Substitutions in a nanobody designed against an Ostreococcus tauri L-PSP-like protein

A lysine on a surface helix, offering both a long hydrocarbon stem and a charged tip, distinguished the site on the target, the endoribonuclease L-PSP/chorismate mutase-like protein of Ostreococcus tauri. The binder was a nanobody of 119 residues. All structures and binding effects described here were predicted, and none was measured.

Target sequence: MSTRAIERDGVDDPRMSQIVKHNGIAYFSGQVGASSDNVREQTIETLAKCDALLKRAGTDRSHLLTCMVWLKDIKDAPEFNEVYNAWIDKENKPTRACVQAELARPTLLVEVQFTAAIPE

Starting nanobody: EVQLVESGGGLVQPGGSLRLSCAASGRTSDIVSNGWFRQAPGQEREFVALIVASDGLTDYSDSAKGRFTISRDNAKNTVYLQMNSLKPEDTGVYFCAAPVLRGSDGGYWGQGTQVTVSS

Structure prediction before any mutation:
């Protein structure tokens, strides 16, 4: 199979794929945790979804490449980081940006988007 | 589809205990975490406890810490909330939630079970 083939998974949403694989890299849609009204619990839910996507793509946290973090209120960064730092593979940390942004709905406080290498 | 059914609510005196159950059916492999939330009359729904499906990591609200324990029986697809040392402020409808891995931020909620703590 050509390494240039594009594989897509999680295509139920008409606007996006949850996972795109190309040339040994998995690209993931941004994830949110909508069940709770606070940043800590939204972060836990968000990262649990990210773990599920990593597993579905055949990879894991030790292969993370990039991380984009959007916070509705940048003052929540310490609380987000408390959960994130406990979750991340400390020996294999991805690159990261963490910025403030208005999210797609007013109740959303956190969105996280990763890319990861797919092990052979 | 996932269906969630809560049970175990009831009337209890302050200091008492209750165990809530949330039985999941359908496509339960899509569930990434399970959570308990509660809603008192005239209040917004609030987080109580969660358990991550993959590794069993738990977290609790400040009001639940030390009194409530969330657990999961994978063989029965059932999540429990053991509630000890109940207080009148714990009164409310308790909802089970199960976020799933989908393109939307959709998840499943049960219909709720009433917990009433009064003397």
């Amino acid at each position: 199979m050509s390494t240039r083939a594009i594989e897509r998974d999680g295509v139920d949403d008409p606007r996006m794929s949850q996972i795109v694989k190309h040339n040994g890299i998995a690209y993931f849609s941004g994830q949110v945790g909508a069940s709770s009204d606070n940043v800590r619990e939204q972060t836990i839910e968000t990262l649990a979804k990210c773990d599920a996507l990593l597993k579905r793509a055949g990879t894991d946290r030790s292969h993370l490449l990039t991380c984009m973090v959007w916070l509705k209120d940048i003052k929540d960064a310490p609380e987000f980081n408390e959960v994130y730092n406990a979750w991340i593979d400390k020996e294999n940390k991805p690159t990261r940006a963490c910025v403030q942004a208005e999210l797609a709905r007013p109740t959303l406080l956190v969105e996280v988007q990763f890319t990861a290498a797919i092990p052979e | 589809e996932v269906q969630l059914v809560e049970s175990g609510g009831g009337l209890v005196q302050p200091g008492g205990s209750l165990r809530l159950s949330c039985a999941a059916s359908g496509r339960t492999s899509d569930i990434v975490s399970n959570g308990w939330f509660r809603q008192a009359p005239g209040q917004e729904r609030e987080f109580v406890a969660l358990i991550v499906a993959s590794d069993g990591l738990t977290d609790y609200s400040d009001s639940a810490k030390g009194r409530f324990t969330i657990s999961r029986d994978n063989a029965k697809n059932t999540v429990y909330l053991q509630m000890n040392s109940l207080k009148p402020e714990d009164t409310g409808v308790y909802f089970c939630a199960a976020p799933v891995l989908r393109g939307s931020d959709g998840g499943y909620w049960g219909q709720g079970t009433q917990v009433t703590v009064s003397s």

Numbering runs sequentially along each chain and follows no antibody scheme. In the starting model, all three binding loops (CDR1, CDR2 and CDR3) met the helix carrying target Lys49, while framework aromatics rested against target Ser35, Ser36 and Glu41. Each mutant was made from the best design so far, called the template, and compared with it.

V32I, placed in CDR1 of the template, shifted predicted binding very unfavorably. The binder's valine had nestled against target Ala48 and Lys49, whereas the mutant could not be placed reliably. Isoleucine is only one carbon larger, which suggested little spare room against the helix.

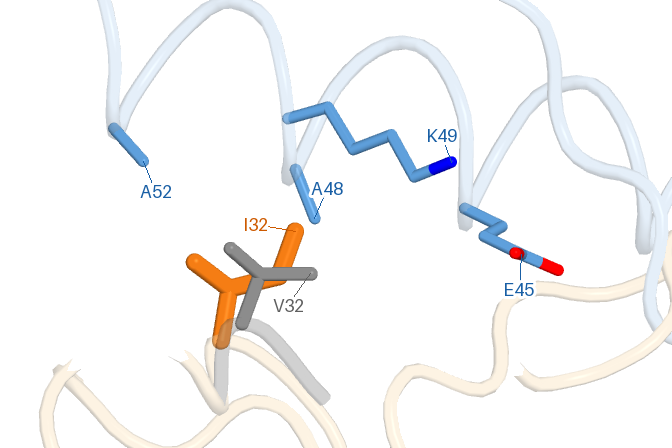
V32I laid onto the earlier pose, with the old side chain gray, the new one orange, and target Glu45, Ala48, Lys49 and Ala52 blue. Only one of the repeated predictions is pictured each time, with dashes for its possible hydrogen bonds; the text counts only contacts that most of the models share.

Computationally, the binder carrying G103L in CDR3 bound less well than the template. The glycine had grazed target Asp13 and Gln18, and with leucine no dependable arrangement emerged. A branched hydrophobe may have crowded these polar neighbors or restricted the loop.

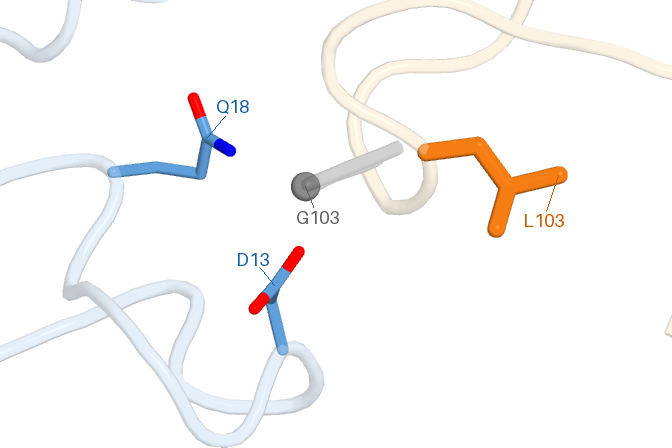
G103L with target Asp13 and Gln18.

Against the template, the mutant combining D59R in CDR2 with L101Q in CDR3 ranked far lower for predicted binding. Binder Asp59 had touched target Ile44 close to the like-charged Glu41, and binder Leu101 had covered target Lys49, Ala52 and Leu53. Losing that nonpolar cover may have outweighed any relief of repulsion, but the mutant's position was uncertain and neither substitution was tested alone.

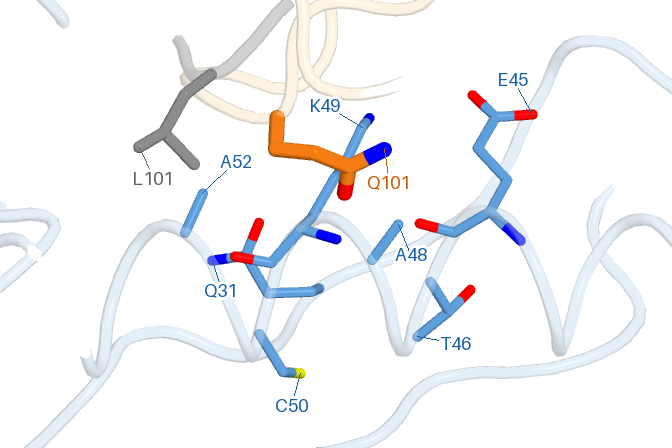
L101Q laid onto the earlier pose, near target Ala48, Lys49 and Ala52.

The D55S mutant was predicted to bind much more weakly than the template, and its model did not settle convincingly. The CDR2 aspartate had made only glancing contact with target Arg61. Charge attraction might have mattered, but the contacts did not explain so large a loss.

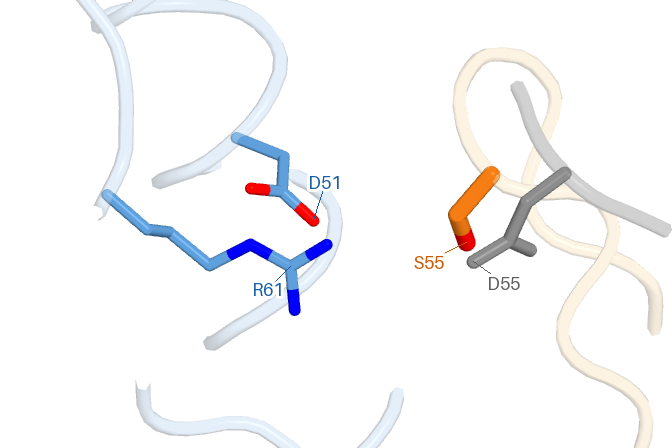
D55S with target Asp51 and Arg61.

The binder with D55V, P99Y, L101W and G103R was expected to bind far less avidly than the template. It gave no trustworthy complex. Aromatic rings replaced binder Pro99, which had lain on target Glu45, and binder Leu101 farther along the helix. Crowding was plausible, although removing binder Asp55 had already proved costly by itself.

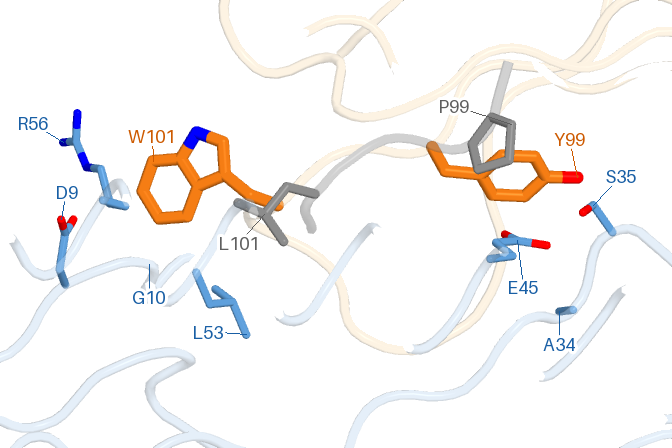
L101W and P99Y with target Ser35, Glu45, Leu53 and Arg56.

The predicted effect of S33D in CDR1 was that binding became neither stronger nor weaker. The serine had brushed target Glu45; the aspartate found no lasting partner, and the nanobody adopted a different pose. The starting design remained the template.

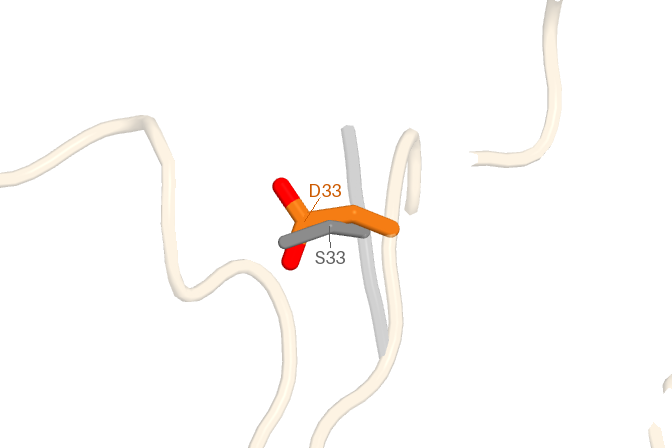
S33D, with the old binder laid onto the new pose and no target residue near enough to draw.

P99A and S104Y, placed together in CDR3, shifted predicted binding very favorably. Alanine kept the proline's contact with target Glu45, and tyrosine just reached target Arg105 where serine had held nothing. Binder Arg102 lost its salt bridge to target Asp12. These contacts hardly explained the gain, though replacing proline may have let the loop settle better. Both substitutions entered the template.

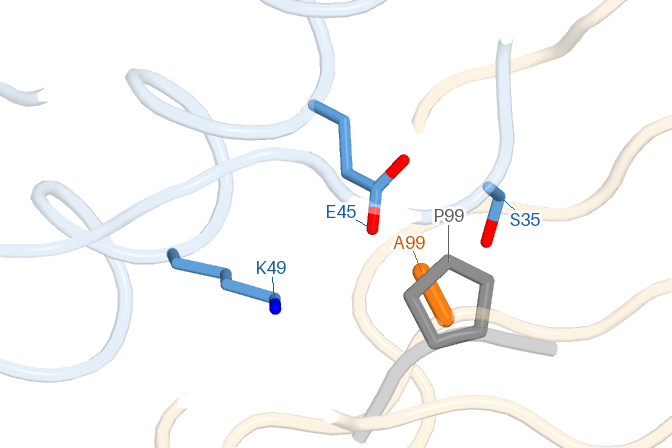
P99A with target Ser35, Glu45 and Lys49.

Computationally, the binder carrying N34L, L57R, R102S and G103N bound far less well than the new template. In CDR2, binder residue 57 traded nonpolar contact with target Ile44 for a salt bridge to target Asp51, close to the target's like-charged Arg61. Binder residue 34 stayed out of contact and Ser102 only skimmed the surface. Binder Asn103 met target Met16, and binder Tyr104 engaged target Val32, Ala104 and Arg105. The exchange at position 57 may have outweighed these additions, but it was not isolated.

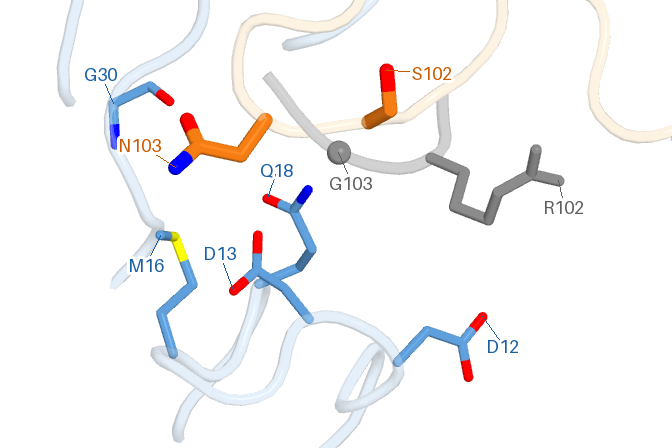
G103N and R102S with target Asp12, Met16 and Gln18.

Benchmarked against the template, the mutant with L50Q and V100I ranked far lower for computed binding. Leu50 of CDR2 had leaned on target Glu41 and Ile44; glutamine still touched Ile44 and hydrogen-bonded to Glu41. In CDR3, Ile100 turned a faint contact with target Lys49 into a backbone hydrogen bond, and binder Tyr104 bonded to target Glu111. Polar groups must shed water to pair, so the new bonds perhaps repaid less than the leucine had supplied.

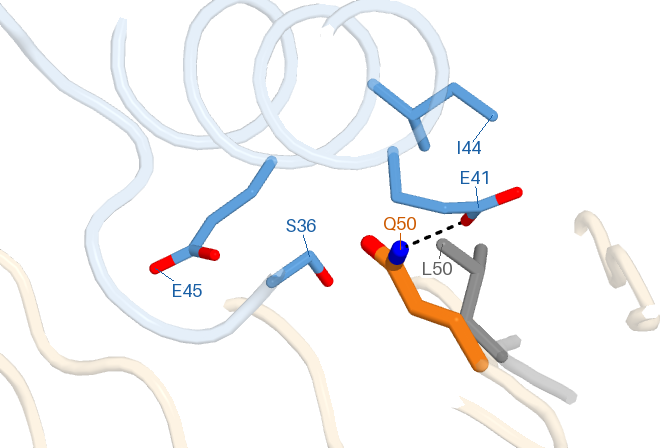
L50Q with target Ser36, Glu41, Ile44 and Glu45.

The V32A mutant was modelled as a weaker binder than the template. Alanine still met target Ala48 and Lys49, and salt bridges appeared from binder Asp30 and Arg102 to target Arg56 and Asp12, respectively. Since both a smaller and a larger side chain fared worse, valine seemed to match the available space.

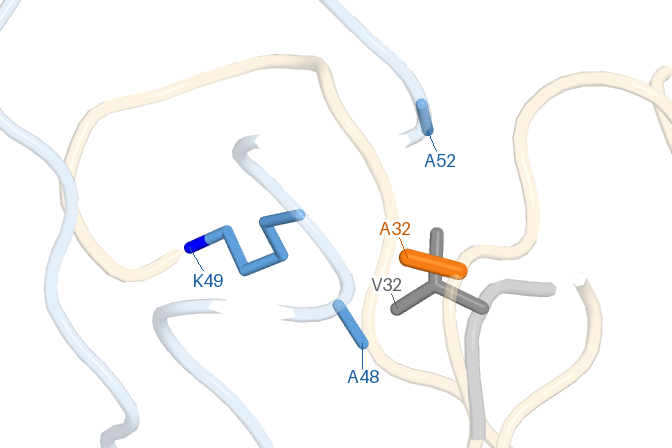
V32A with target Ala48, Lys49 and Ala52.

The binder with G107P was expected to bind more avidly than the template. The CDR3 glycine had lacked a stable partner, while the proline ring rested on target Ala34 and Ser35; binder Asp59 ceased to press against target Glu41. Proline probably added surface and may also have stiffened the loop. It was carried forward.

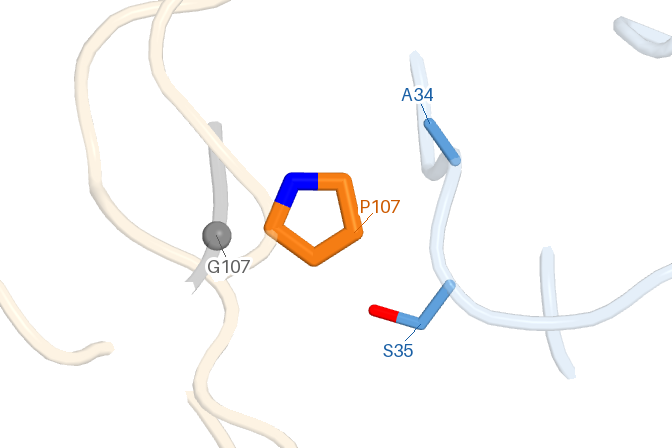
G107P with target Ala34 and Ser35.

The computed effect of S29D with R102S was little change in binding, and the template was kept. Position 29 in CDR1 stayed off the target with either side chain. Binder Arg102 had regained its salt bridge to target Asp12 in this template, and serine gave it up, suggesting that this intermittent pairing contributed little.

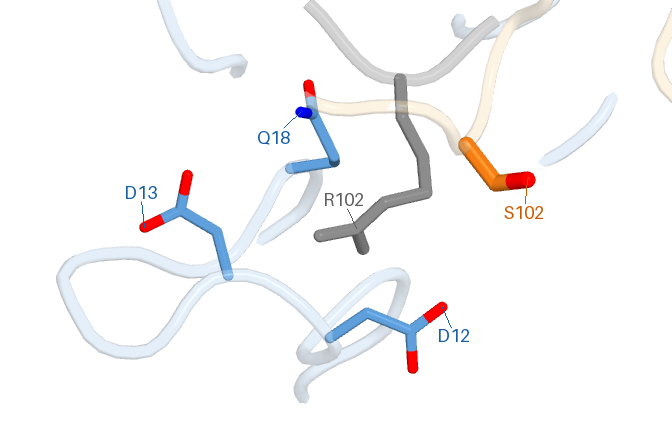
R102S with target Asp12, Asp13 and Gln18.

V100S, placed in the template's CDR3, left predicted binding about where it was and was not retained. A marginal contact with target Lys49 became a backbone hydrogen bond, an addition that brought no evident net benefit.

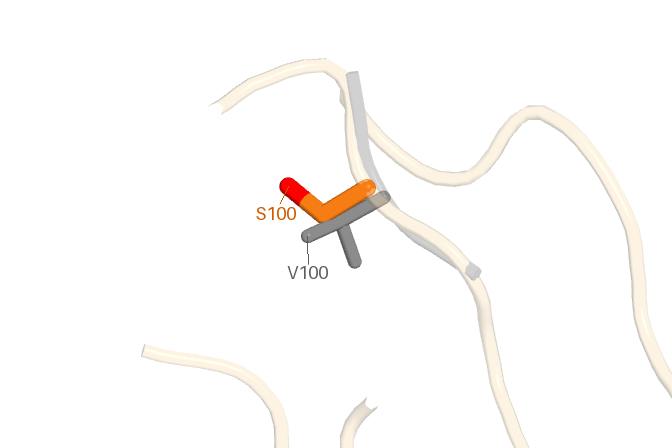
V100S, with no target residue near enough to draw.

Computationally, the binder carrying V32Q, A99G, L101K and R102Y bound far worse than the template. Binder Gln32 kept the valine's partners and hydrogen-bonded to the backbone of target Ala48. Binder Tyr102 exchanged the salt bridge for contact with target Gln18, Ala52, Leu53 and Arg56. However, binder Gly99 scarcely reached target Glu45, and binder Lys101 kept only target Ala52. A poorer fit along the helix, with a positive charge introduced near target Lys49, was a plausible cause.

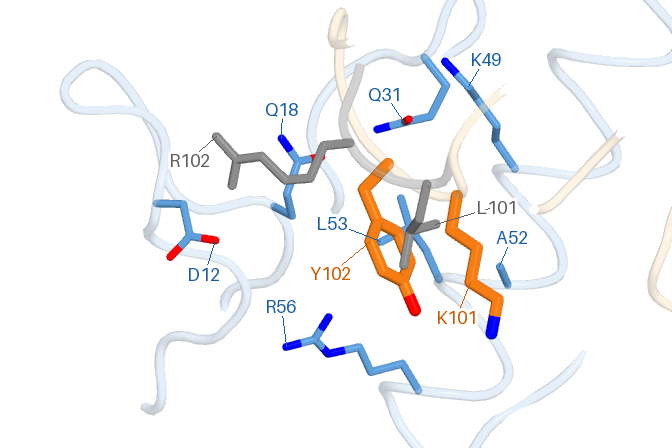
R102Y and L101K with target Lys49, Ala52, Leu53 and Arg56.

Set against the template, the mutant with L50R and R102E ranked far lower for predicted binding and had no well-defined placement. It replaced the binder leucine lying on target Glu41 and Ile44 and reversed the charge facing target Asp12. Either lost nonpolar contact or new repulsion could have been responsible.

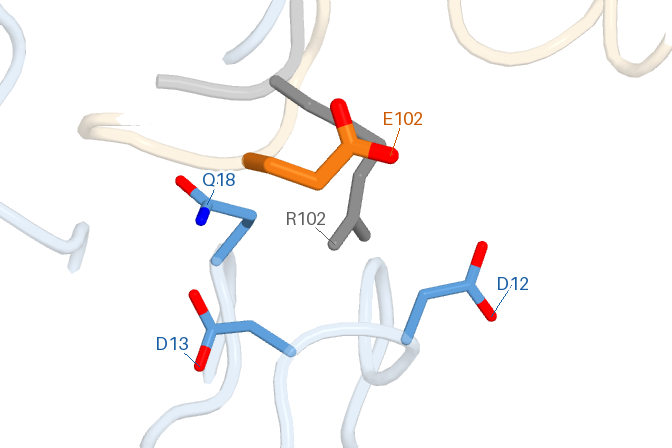
R102E with target Asp12, Asp13 and Gln18.

The mutant with A53V, R102S, G103N and Y104R was predicted to bind more tightly than the template. Where binder Tyr104 had only grazed target Arg15, arginine lay along target Met16, formed a salt bridge with Glu111, hydrogen-bonded to the Gly30 backbone and made a backbone hydrogen bond to Arg105. Binder Asn103 replaced the glycine's light contacts with a backbone hydrogen bond to target Lys49. Binder Val53 and Ser102 had no steady partners, and Pro107 slipped off target Ala34. The arginine's reach and charge offered the likeliest explanation, though no mutant isolated it. All four substitutions were carried forward.

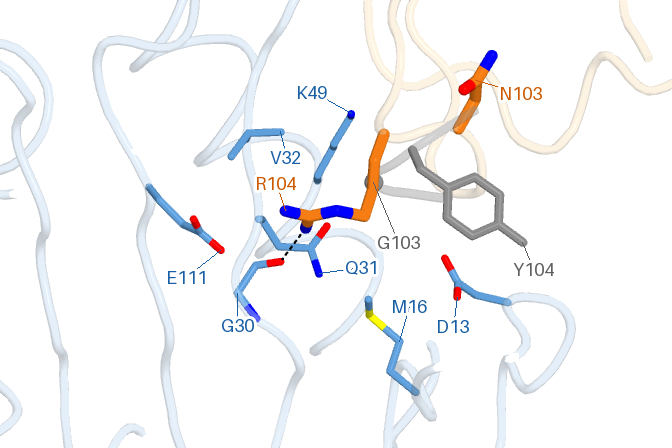
Y104R and G103N with target Met16, Gly30, Lys49 and Glu111.

The binder with S33G and P107L was expected to bind far less avidly than this template. Binder Gly33 lost the serine's light touch on target Glu45. Binder Leu107 reached target Ala34 as well as Ser35, and other CDR3 contacts appeared, but framework Phe37 left target Ser36. Both substitutions give the backbone more freedom, which may have made the bound shape costlier to hold.

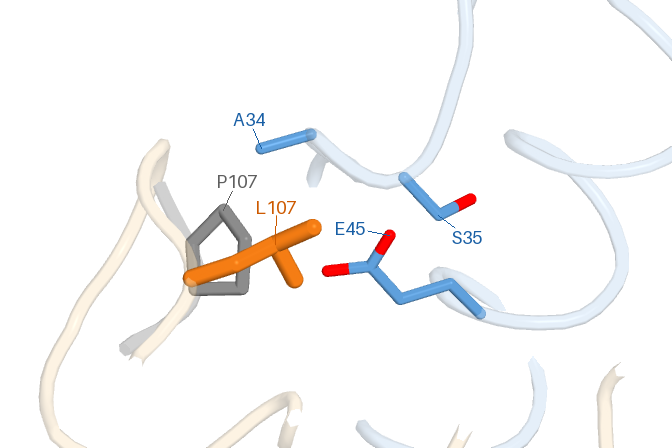
P107L with target Ala34, Ser35 and Glu45.

The effect of V52I with N103W was predicted to be weaker binding than the template's. In CDR2, isoleucine added target Ile44 to the valine's contact with Ala48, while binder Leu57 lost its own hold on Ile44. The tryptophan only skirted target Asp13, Met16 and Gln18, giving up the bond to Lys49, and binder Arg104 lost its bond to target Gly30. The extra bulk appeared to displace useful neighbors.

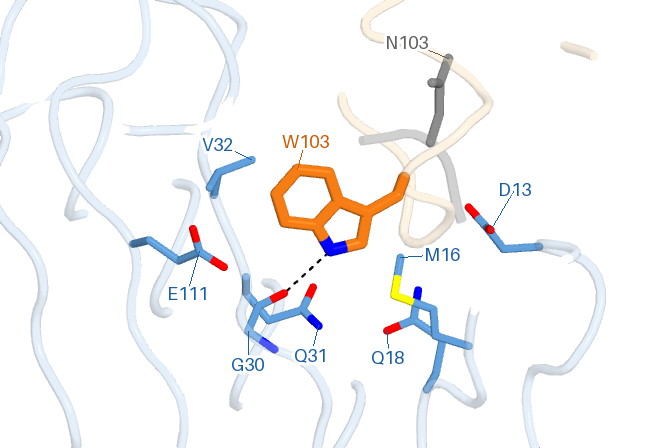
N103W with target Asp13, Met16, Gln18 and Gly30.

The best design overall carried A53V, P99A, R102S, G103N, S104R and G107P relative to the start. It was predicted to bind far better than the starting nanobody, with a confidently modelled interface.

Final nanobody: EVQLVESGGGLVQPGGSLRLSCAASGRTSDIVSNGWFRQAPGQEREFVALIVVSDGLTDYSDSAKGRFTISRDNAKNTVYLQMNSLKPEDTGVYFCAAAVLSNRDGPYWGQGTQVTVSS

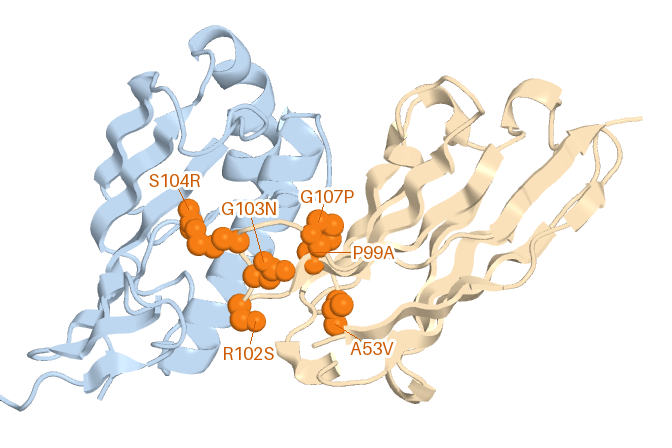
The final complex, with the target pale blue, the binder pale orange and the side chains that differ from the start as orange spheres.

The predictions favored closely fitted nonpolar side chains along the target helix: binder Val32 on target Ala48 and Lys49, binder Leu101 on target Lys49, Ala52 and Leu53, and binder Leu50, Val52 and Leu57 across target Glu41, Ile44 and Ala48. A small Ala99 in the binder sat over target Glu45, while binder Pro107 and Phe37 covered the loop at target Ser35. Charge was favored where it had a defined partner, with binder Arg104 reaching target Glu111 and binder Asp105 pairing with target Arg105. Of these preferences, only those for binder Val32 and Pro107 rested on single substitutions.

The predictions disfavored resizing binder Val32, removing binder Asp55 and putting large hydrophobes at binder position 103. Mutants that included a polar or charged replacement for an interface leucine all fared much worse. New hydrogen bonds and salt bridges appeared in losing mutants too, so the models favored adding them only where the nonpolar fit along the helix was preserved.